# Designing an antibody against a mycobacterial PknH-like domain

The surface this binder covers is built around a helix near the target's C-terminus, together with the loop leading into it and neighbouring strands and loops. It mixes small hydrophobic patches with acidic and basic side chains. The target is a PknH-like extracellular domain-containing protein from Mycobacterium, and the binder is an antibody Fv.

Target sequence: MASEPGDNNDHWVNQAVVSFPSAAKASSFVETTAGKWKNCAGKTVTVTNKSKTYRWTFAQVVGSPPRITMLETQEGAEGWECQRAMSVANNVIVDINSCGYHITDQGGALVDKIHKETKY

Starting design: VH: EVQLVESGGGLVQPGGSLRLSCAASGFNIKYPYIHWVRQAPGKGLEWVAYILPDLDLTDYADSVKGRFTISADTSKNTAYLQMNSLRAEDTAVYYCARDMERKNGVIYGALGYWGQGTLVTVSS VL: DIQMTQSPSSLSASVGDRVTITCRASQDGYGFLAWYQQKPGKAPKLLIYSADNLQSGVPSRFSGSGSGTDFTLTISSLQPEDFATYYCQQKYYYDYTFGQGTKVEIK

Co-folded model of the target and the binder:
């Protein structure tokens, strides 16, 4: 996972497009994910990667299925943030993590664009 | 102080072209959504397009798709609306707008800042 | 197909009146519902965001309520400067949609 600041990255994006066997299963996955994100809202979580420890503070979940976003801010990283965005249409989920020092809605915008351009 | 100043409106014949500018100050245009919203005489507001310049992501209302192009030049802190194949129904005041500030990590999709508008008249 | 229907299209009221304007959306916008005020010859001004949050600098006589698809803007005691046209607006995915407007006139 490349959500932590890289030594020289000013902006970082990870995207996944996942098809499920059915629309119901895809919808269920986003529902479950929204619940998991809501459990993290307002909390700071410690993550260990390569023996280095990072602390991430989660904002509130924005929206509800079929489209959710959440901002994550890395403690002590001079404003490094990630916007996680996930949406489902039919049996397809788009899952975006967009990170940088000037995050506004890059994750949400990417999810919307990918769904608009994806034929179902 | 956040400001948006539109320019480039005028009279144009059907089938013609016009380029609108939205000069921004008080913020870096690269990062927020920048919108065009129009209002025909005596009518309500109609959203036209947005751009998120950081990722060069755009979207358009169906009524203008294929004819209008939104863009931004971040070195000039200016957004543009290129309008081609203009029709009488495109006659309107065109506003440039920016979404409100993020609050508590949330982007609300509400247009917190507006320019004064520039009038486009499409008439023979 | 996203549509926003405001009621009424216009109304006449006196200073001091309580004014209520409604907005119905054809689709749940996940709380992304805003209200704007527009005076003749001027750009719109944001009043309410996220259905019920007052924008900074907006007088407390303005309030919003509602959720899902049904929303209300209320002016508790109409002032002379409140005679204007009011618009609701929803964001749903990449769709930004305005209601047709409600004109509030002096009786």
């Amino acid at each position: 996972m490349a959500s932590e600041p890289g030594d020289n990255n000013d902006h970082w994006v990870n995207q996944a497009v996942v098809s499920f066997p059915s629309a119901a299963k895809a919808s269920s996955f986003v529902e479950t994910t929204a619940g998991k994100w809501k459990n993290c809202a307002g909390k700071t979580v410690t993550v260990t990667n390569k023996s280095k420890t990072y602390r991430w503070t989660f904002a509130q979940v924005v929206g509800s299925p079929p489209r959710i976003t959440m901002l994550e801010t890395q403690e002590g990283a001079e404003g490094w943030e990630c916007q996680r965005a996930m949406s489902v249409a039919n049996n397809v989920i788009v899952d975006i993590n967009s990170c940088g020092y000037h995050i506004t809605d890059q994750g949400g915008a990417l999810v919307d664009k990918i769904h608009k351009e994806t034929k179902y | 102080e956040v400001q948006l100043v539109e320019s480039g409106g005028g009279l144009v014949q059907p089938g013609g072209s016009l380029r609108l500018s939205c000069a921004a100050s008080g913020f870096n245009i690269k990062y927020p959504y920048i919108h065009w919203v129009r209002q025909a005489p005596g009518k309500g507001l109609e959203w036209v397009a947005y751009i998120l310049p950081d990722l060069d992501l755009t979207d358009y209302a169906d009524s203008v798709k294929g004819r209008f192009t939104i863009s931004a030049d971040t070195s000039k802190n200016t957004a543009y609306l290129q309008m081609n194949s203009l029709r009488a129904e495109d006659t309107a005041v065109y506003y440039c707008a920016r979404d409100m500030e993020r609050k508590n990590g949330v982007i609300y999709g509400a247009l917190g800042y507006w320019g004064q508008g520039t009038l486009v008249t499409v008439s023979s | 197909d996203i549509q926003m229907t405001q009621s009424p299209s216009s109304l006449s009221a006196s200073v001091g009146d309580r004014v209520t304007i409604t907005c119905r959306a054809s689709q749940d916008g996940y709380g992304f519902l805003a209200w704007y005020q527009q005076k003749p010859g001027k750009a719109p001004k944001l009043l309410i965001y996220s259905a019920d949050n007052l924008q900074s600098g907006v007088p407390s006589r303005f309030s919003g309520s509602g959720s899902g698809t049904d929303f209300t803007l209320t002016i508790s005691s109409l002032q002379p400067e409140d005679f204007a046209t009011y618009y609701c607006q929803q964001k749903y995915y990449y769709d930004y949609t305005f209601g047709q407007g409600t004109k509030v006139e002096i009786k």

Numbering runs sequentially along each chain, without a standard antibody scheme. All structures and binding effects here are model predictions, and experiments might show otherwise.

At the start, CDR-H2 lies along the target helix from Q106 to K116. CDR-H1 and CDR-H3 meet the target loop from H102 to D105, while the light chain reaches target V62, R67 and D112. Each variant is made from the running best, initially the starting design, and compared with it.

## CDR-H1 and the approach to the helix

The first variant combines heavy-chain I29→V + K30→N + light-chain D95→E, and its predicted affinity is far lower. None of the original residues holds a steady contact with the target, and the variant cannot be placed reliably, so contacts do not explain the loss. One possibility is that these positions support the shapes of their loops.

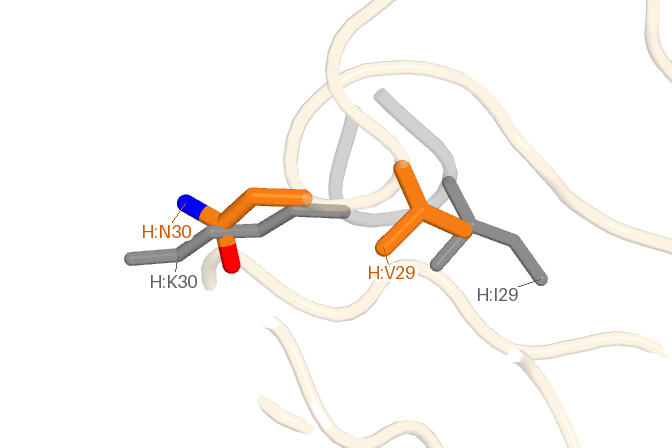
Heavy-chain I29→V and K30→N, with old side chains gray and new ones orange; target residues, blue in close-ups, are too distant to appear here. These views use one predicted model apiece and draw its polar contacts as dashes; the discussion ignores those that don't recur across predictions.

Heavy-chain Y33→E, on its own, gives a much poorer predicted binder. The tyrosine hydrogen-bonds to target D105 and rests against both D105 and A109. Glutamate would remove the ring and bring a negative charge beside an aspartate. That is a plausible cause, although the variant's modelled complex is too uncertain to confirm it.

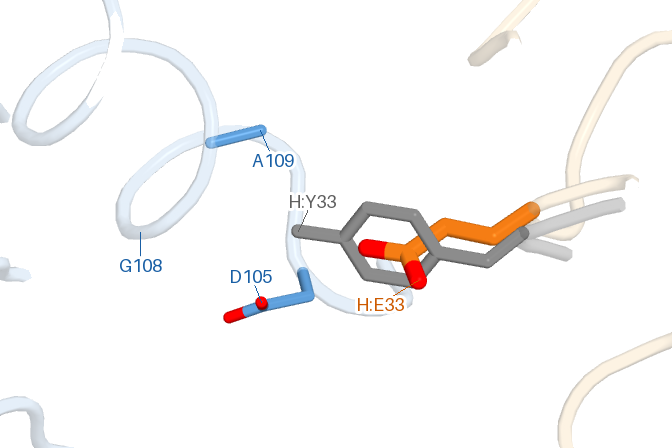
Heavy-chain Y33→E beside target D105, G108 and A109.

With heavy-chain Y31→N + L57→D + R102→E, predicted affinity falls steeply. Originally, heavy-chain Y31 leans on target H102, heavy-chain L57 covers target A109, L110 and K113, and heavy-chain R102 forms a salt bridge with target E81. No dependable binding geometry emerges afterwards. Charge on a hydrophobic patch and an acid facing an acid both look costly, but their effects cannot be separated. The starting design remains the running best.

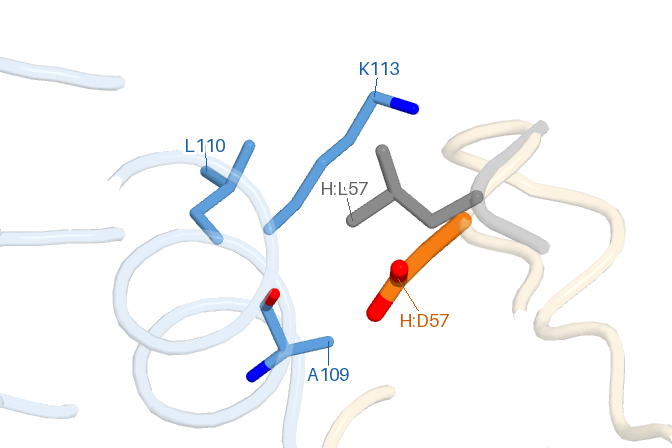
Heavy-chain L57→D, laid onto the earlier design's pose, with target A109, L110 and K113.

## The charged end of the helix

Heavy-chain T58→S is predicted to boost binding greatly, and it becomes the running best. This CDR-H2 threonine has no persistent target contact, and serine, a methyl group smaller, only grazes target K113. Elsewhere, light-chain Y93 gains packing against target D112. The local contact hardly explains so large an effect, which may instead reflect a subtle change in how the antibody sits.

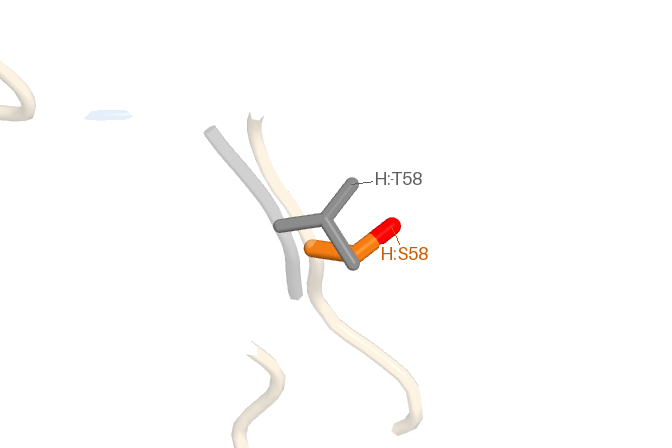
Heavy-chain T58→S, with no target residue near enough to draw.

Heavy-chain S58→T + light-chain K91→M underperforms badly in silico and is dropped. In the running best, light-chain K91 of CDR-L3 lies near the like-charged target R67 but also forms a salt bridge with target D112. Methionine would remove the attraction along with the repulsion. The variant has no trustworthy pose, and because it also undoes the serine change, the loss cannot be assigned to methionine alone.

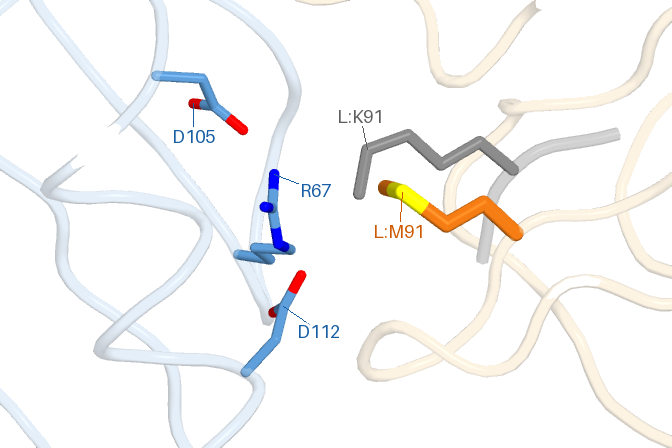
Light-chain K91→M among target R67, D105 and D112.

For light-chain Y30→I + Y94→F, predicted affinity is lower, so neither change is kept. In CDR-L1, isoleucine loses the tyrosine's contact with target P66. In CDR-L3, phenylalanine preserves the packing against target D112 and K116. The lost contact between ring and proline is the more visible suspect, though neither change is tested alone.

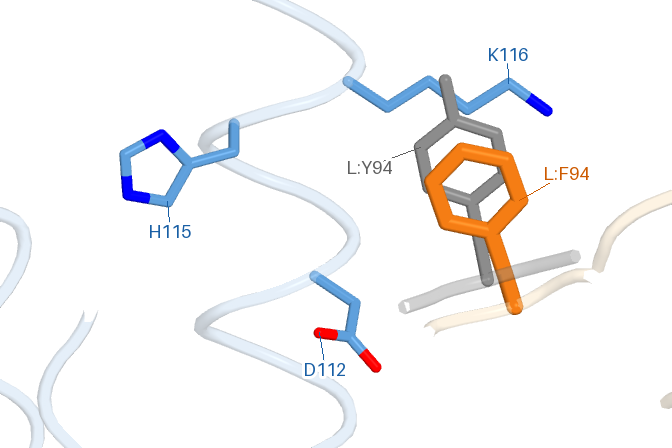
Light-chain Y94→F near target D112, H115 and K116.

## The loops beside the helix

Heavy-chain Y31→W is predicted to diminish binding. Tryptophan retains the packing on target H102 and the backbone hydrogen bond to target T104, and it also reaches target D10. These contacts offer no clear reason for the decline, a reminder that touching more of the target need not help. Tyrosine stays.

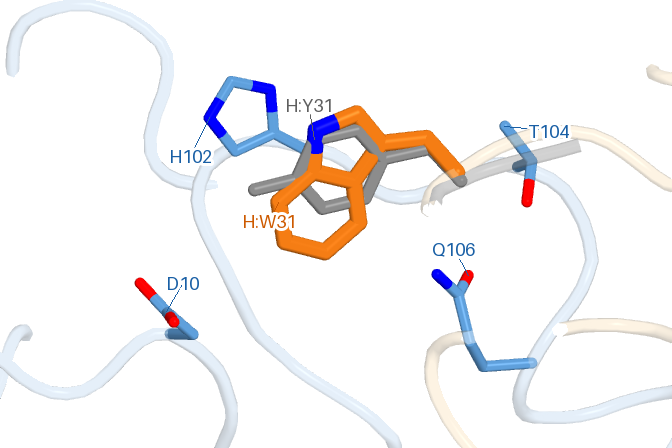
Heavy-chain Y31→W with target D10, H102, T104 and Q106.

Heavy-chain R102→S, in CDR-H3, yields a poorer predicted binder. Arginine pairs with target E81 and hydrogen-bonds to the backbone of target I103, whereas serine engages target T104 and its backbone. Light-chain Y93 gains a hydrogen bond to the backbone of target V88, but heavy-chain I107 and light-chain F32 and Y94 each lose packing. Arginine's reach and positive charge appear hard to replace, and it is retained.

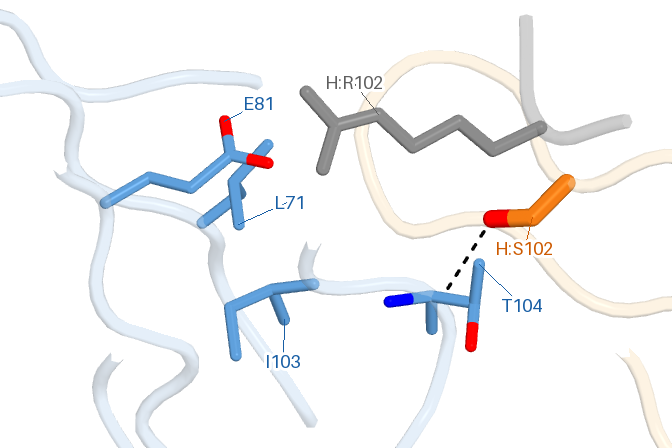
Heavy-chain R102→S with target L71, E81, I103 and T104.

The variant heavy-chain Y31→L + light-chain Y30→M + Y93→L has far lower predicted affinity and is set aside. The tyrosines meet, respectively, target H102, target P66, and the patch formed by target R67, D112 and H115. With aliphatic replacements, the model finds no convincing placement. Broad aromatic faces may suit these sites, but which one matters most is unresolved.

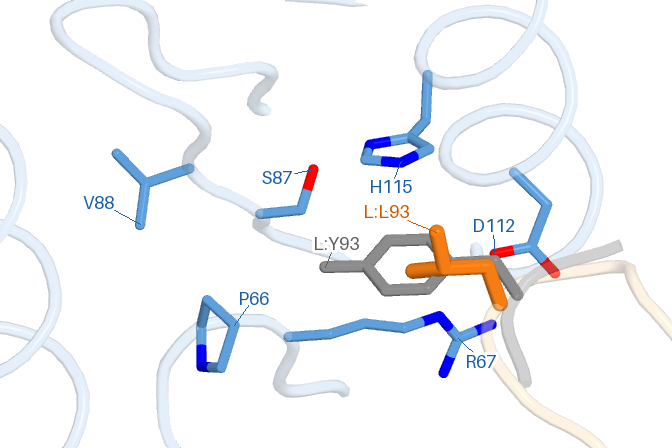
Light-chain Y93→L, laid onto the earlier design's pose, with target P66, R67, D112 and H115.

## Along the face of the helix

Predicted affinity rises with heavy-chain L52→F + D54→V, which becomes the running best. Leucine touches only target Q106, while phenylalanine spreads across target D105, Q106 and A109. Valine trades the aspartate's hydrogen bond to target Q106 for packing, and heavy-chain Y33 and I107 lose some contact. Better coverage of the helix's first turn is a reasonable explanation, though the gain belongs to the pair.

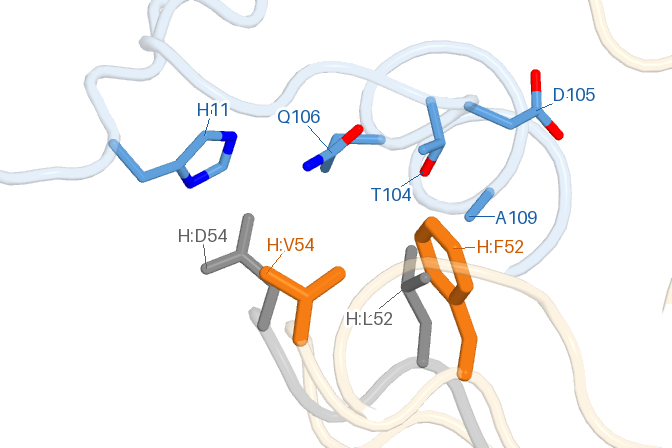
Heavy-chain L52→F and D54→V with target H11, D105, Q106 and A109.

Heavy-chain V54→D + G109→N + light-chain Y94→S outperforms the running best in silico and replaces it. The restored aspartate again hydrogen-bonds to target Q106, and the CDR-H3 asparagine adds a hydrogen bond to target D105, where glycine had no lasting contact. Serine largely gives up the tyrosine's packing on target D112 and K116. Meanwhile, heavy-chain Y33, L57 and R102 gain packing on target A109, L110 and L71, respectively. Polar partners at the start of the helix may outweigh lost contact at its far end, but no single change is isolated.

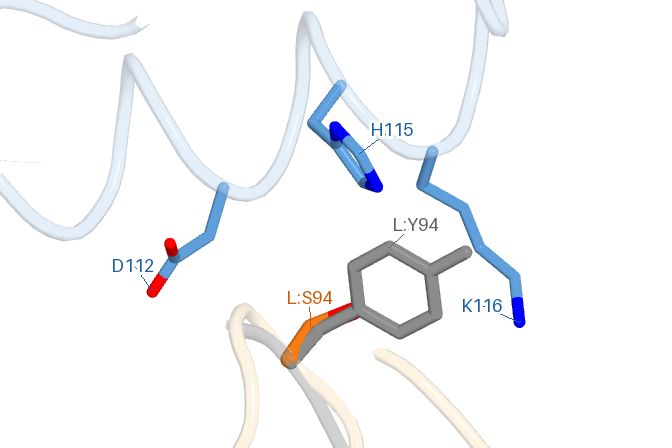
Light-chain Y94→S beside target D112, H115 and K116.

Heavy-chain L55→F + light-chain D95→N leaves predicted affinity about the same, and the running best stands. Phenylalanine meets target H11, Q106 and L110 just as leucine does, while asparagine loses only a glancing contact with target K116. Unless opposing effects cancel, both changes seem tolerated.

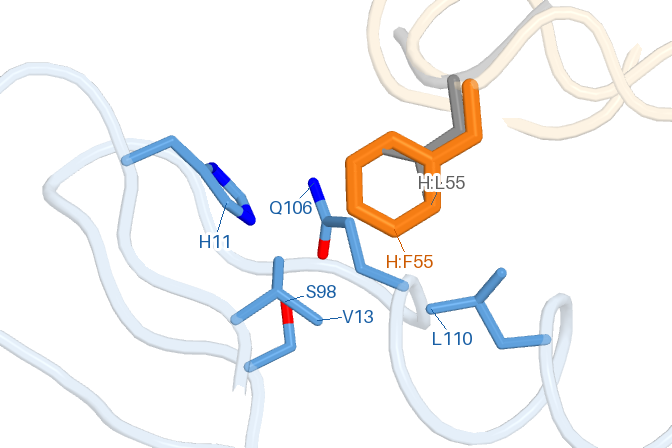
Heavy-chain L55→F with target H11, V13, Q106 and L110.

## The helix's flanks and first turn

With heavy-chain R102→Y + light-chain Y30→I + Y93→N, predicted affinity falls. The new tyrosine rests on target T104, giving up arginine's contacts with target L71, E81 and I103. Isoleucine touches target R67 as well as P66, while asparagine leaves target R67 and D112, keeps H115 and adds K116. The antibody shifts, gaining bonds to target K113 but losing the one between heavy-chain N109 and target D105. The new contacts apparently fail to compensate, and the variant is dropped.

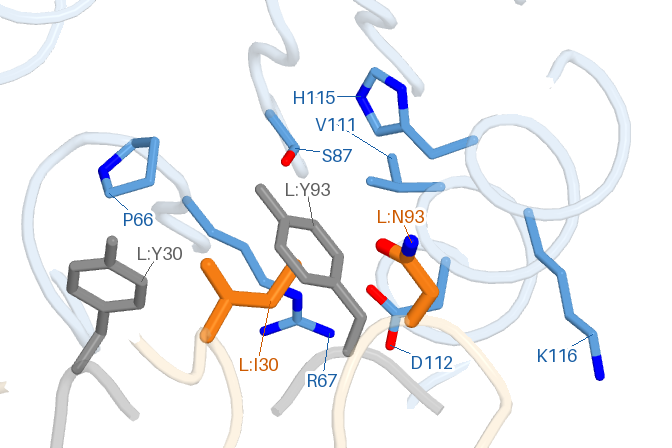
Light-chain Y93→N and Y30→I with target P66, R67, D112, H115 and K116.

Heavy-chain F52→A underperforms in silico. Where the ring covers target D105, Q106 and A109, alanine scarcely reaches A109. Heavy-chain L55 also loses target L110, and new hydrogen bonds from heavy-chain Y33 and D54 do not rescue the variant. This isolated change suggests that bulk matters here, and phenylalanine stays.

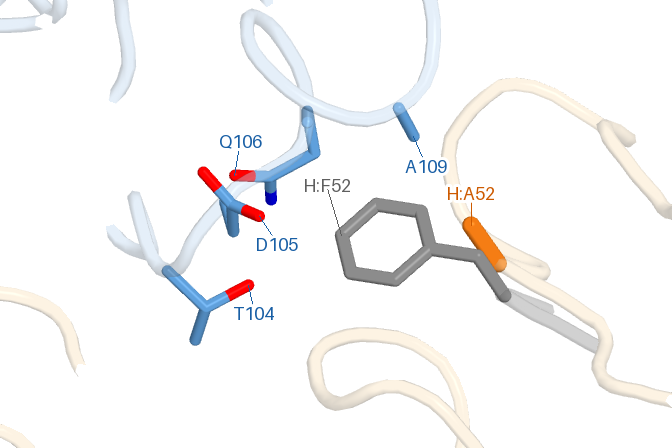
Heavy-chain F52→A with target T104, D105, Q106 and A109.

Heavy-chain K30→N + F52→L + V106→E makes a poorer predicted binder and is not kept. Heavy-chain position 30 remains without steady contact, and leucine reaches only target Q106. Glutamate keeps valine's contacts with target Q60 and V62, though it puts charge beside a hydrophobic side chain. Light-chain F32 loses target V62, while the backbone of heavy-chain S58 gains a hydrogen bond to target K113. Reduced helix coverage would fit the earlier results at heavy-chain position 52, but the other changes may contribute.

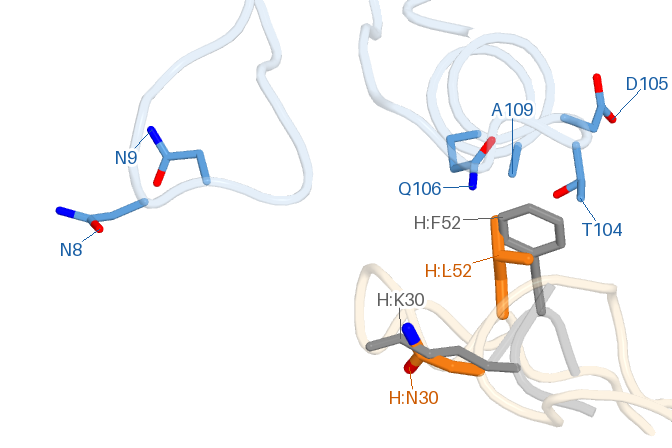
Heavy-chain F52→L and K30→N with target N8, N9, D105, Q106 and A109.

## The whole interface

The overall best design carries heavy-chain L52→F + T58→S + G109→N + light-chain Y94→S. Its predicted affinity is far higher than the starting design's, and its interface is modelled with confidence.

Final design: VH: EVQLVESGGGLVQPGGSLRLSCAASGFNIKYPYIHWVRQAPGKGLEWVAYIFPDLDLSDYADSVKGRFTISADTSKNTAYLQMNSLRAEDTAVYYCARDMERKNGVIYNALGYWGQGTLVTVSS VL: DIQMTQSPSSLSASVGDRVTITCRASQDGYGFLAWYQQKPGKAPKLLIYSADNLQSGVPSRFSGSGSGTDFTLTISSLQPEDFATYYCQQKYYSDYTFGQGTKVEIK

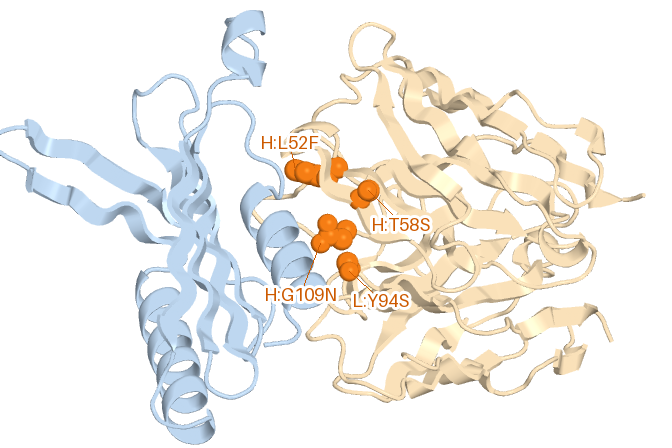
The whole final complex, with the target pale blue, the binder pale orange and side chains that differ from the start as orange spheres.

The predictions favor aromatic packing and hydrogen bonds around target D105, Q106 and A109, supplied by heavy-chain Y33 and F52 alongside the polar D54 and N109. They also favor long, positive heavy-chain R102 opposite target E81, tyrosine at heavy-chain 31, and serine over threonine at heavy-chain 58.

With less direct support, they favor hydrophobic heavy-chain residues 55 and 57 over target L110, light-chain Y30 against target P66, and light-chain K91 and Y93 near target D112. Light-chain position 94 can be small. The predictions argue against an acid at heavy-chain 33, short side chains at heavy-chain 52 or 102 and, from combined changes only, acids at heavy-chain 57 or 102 or the removal of several interface tyrosines at once.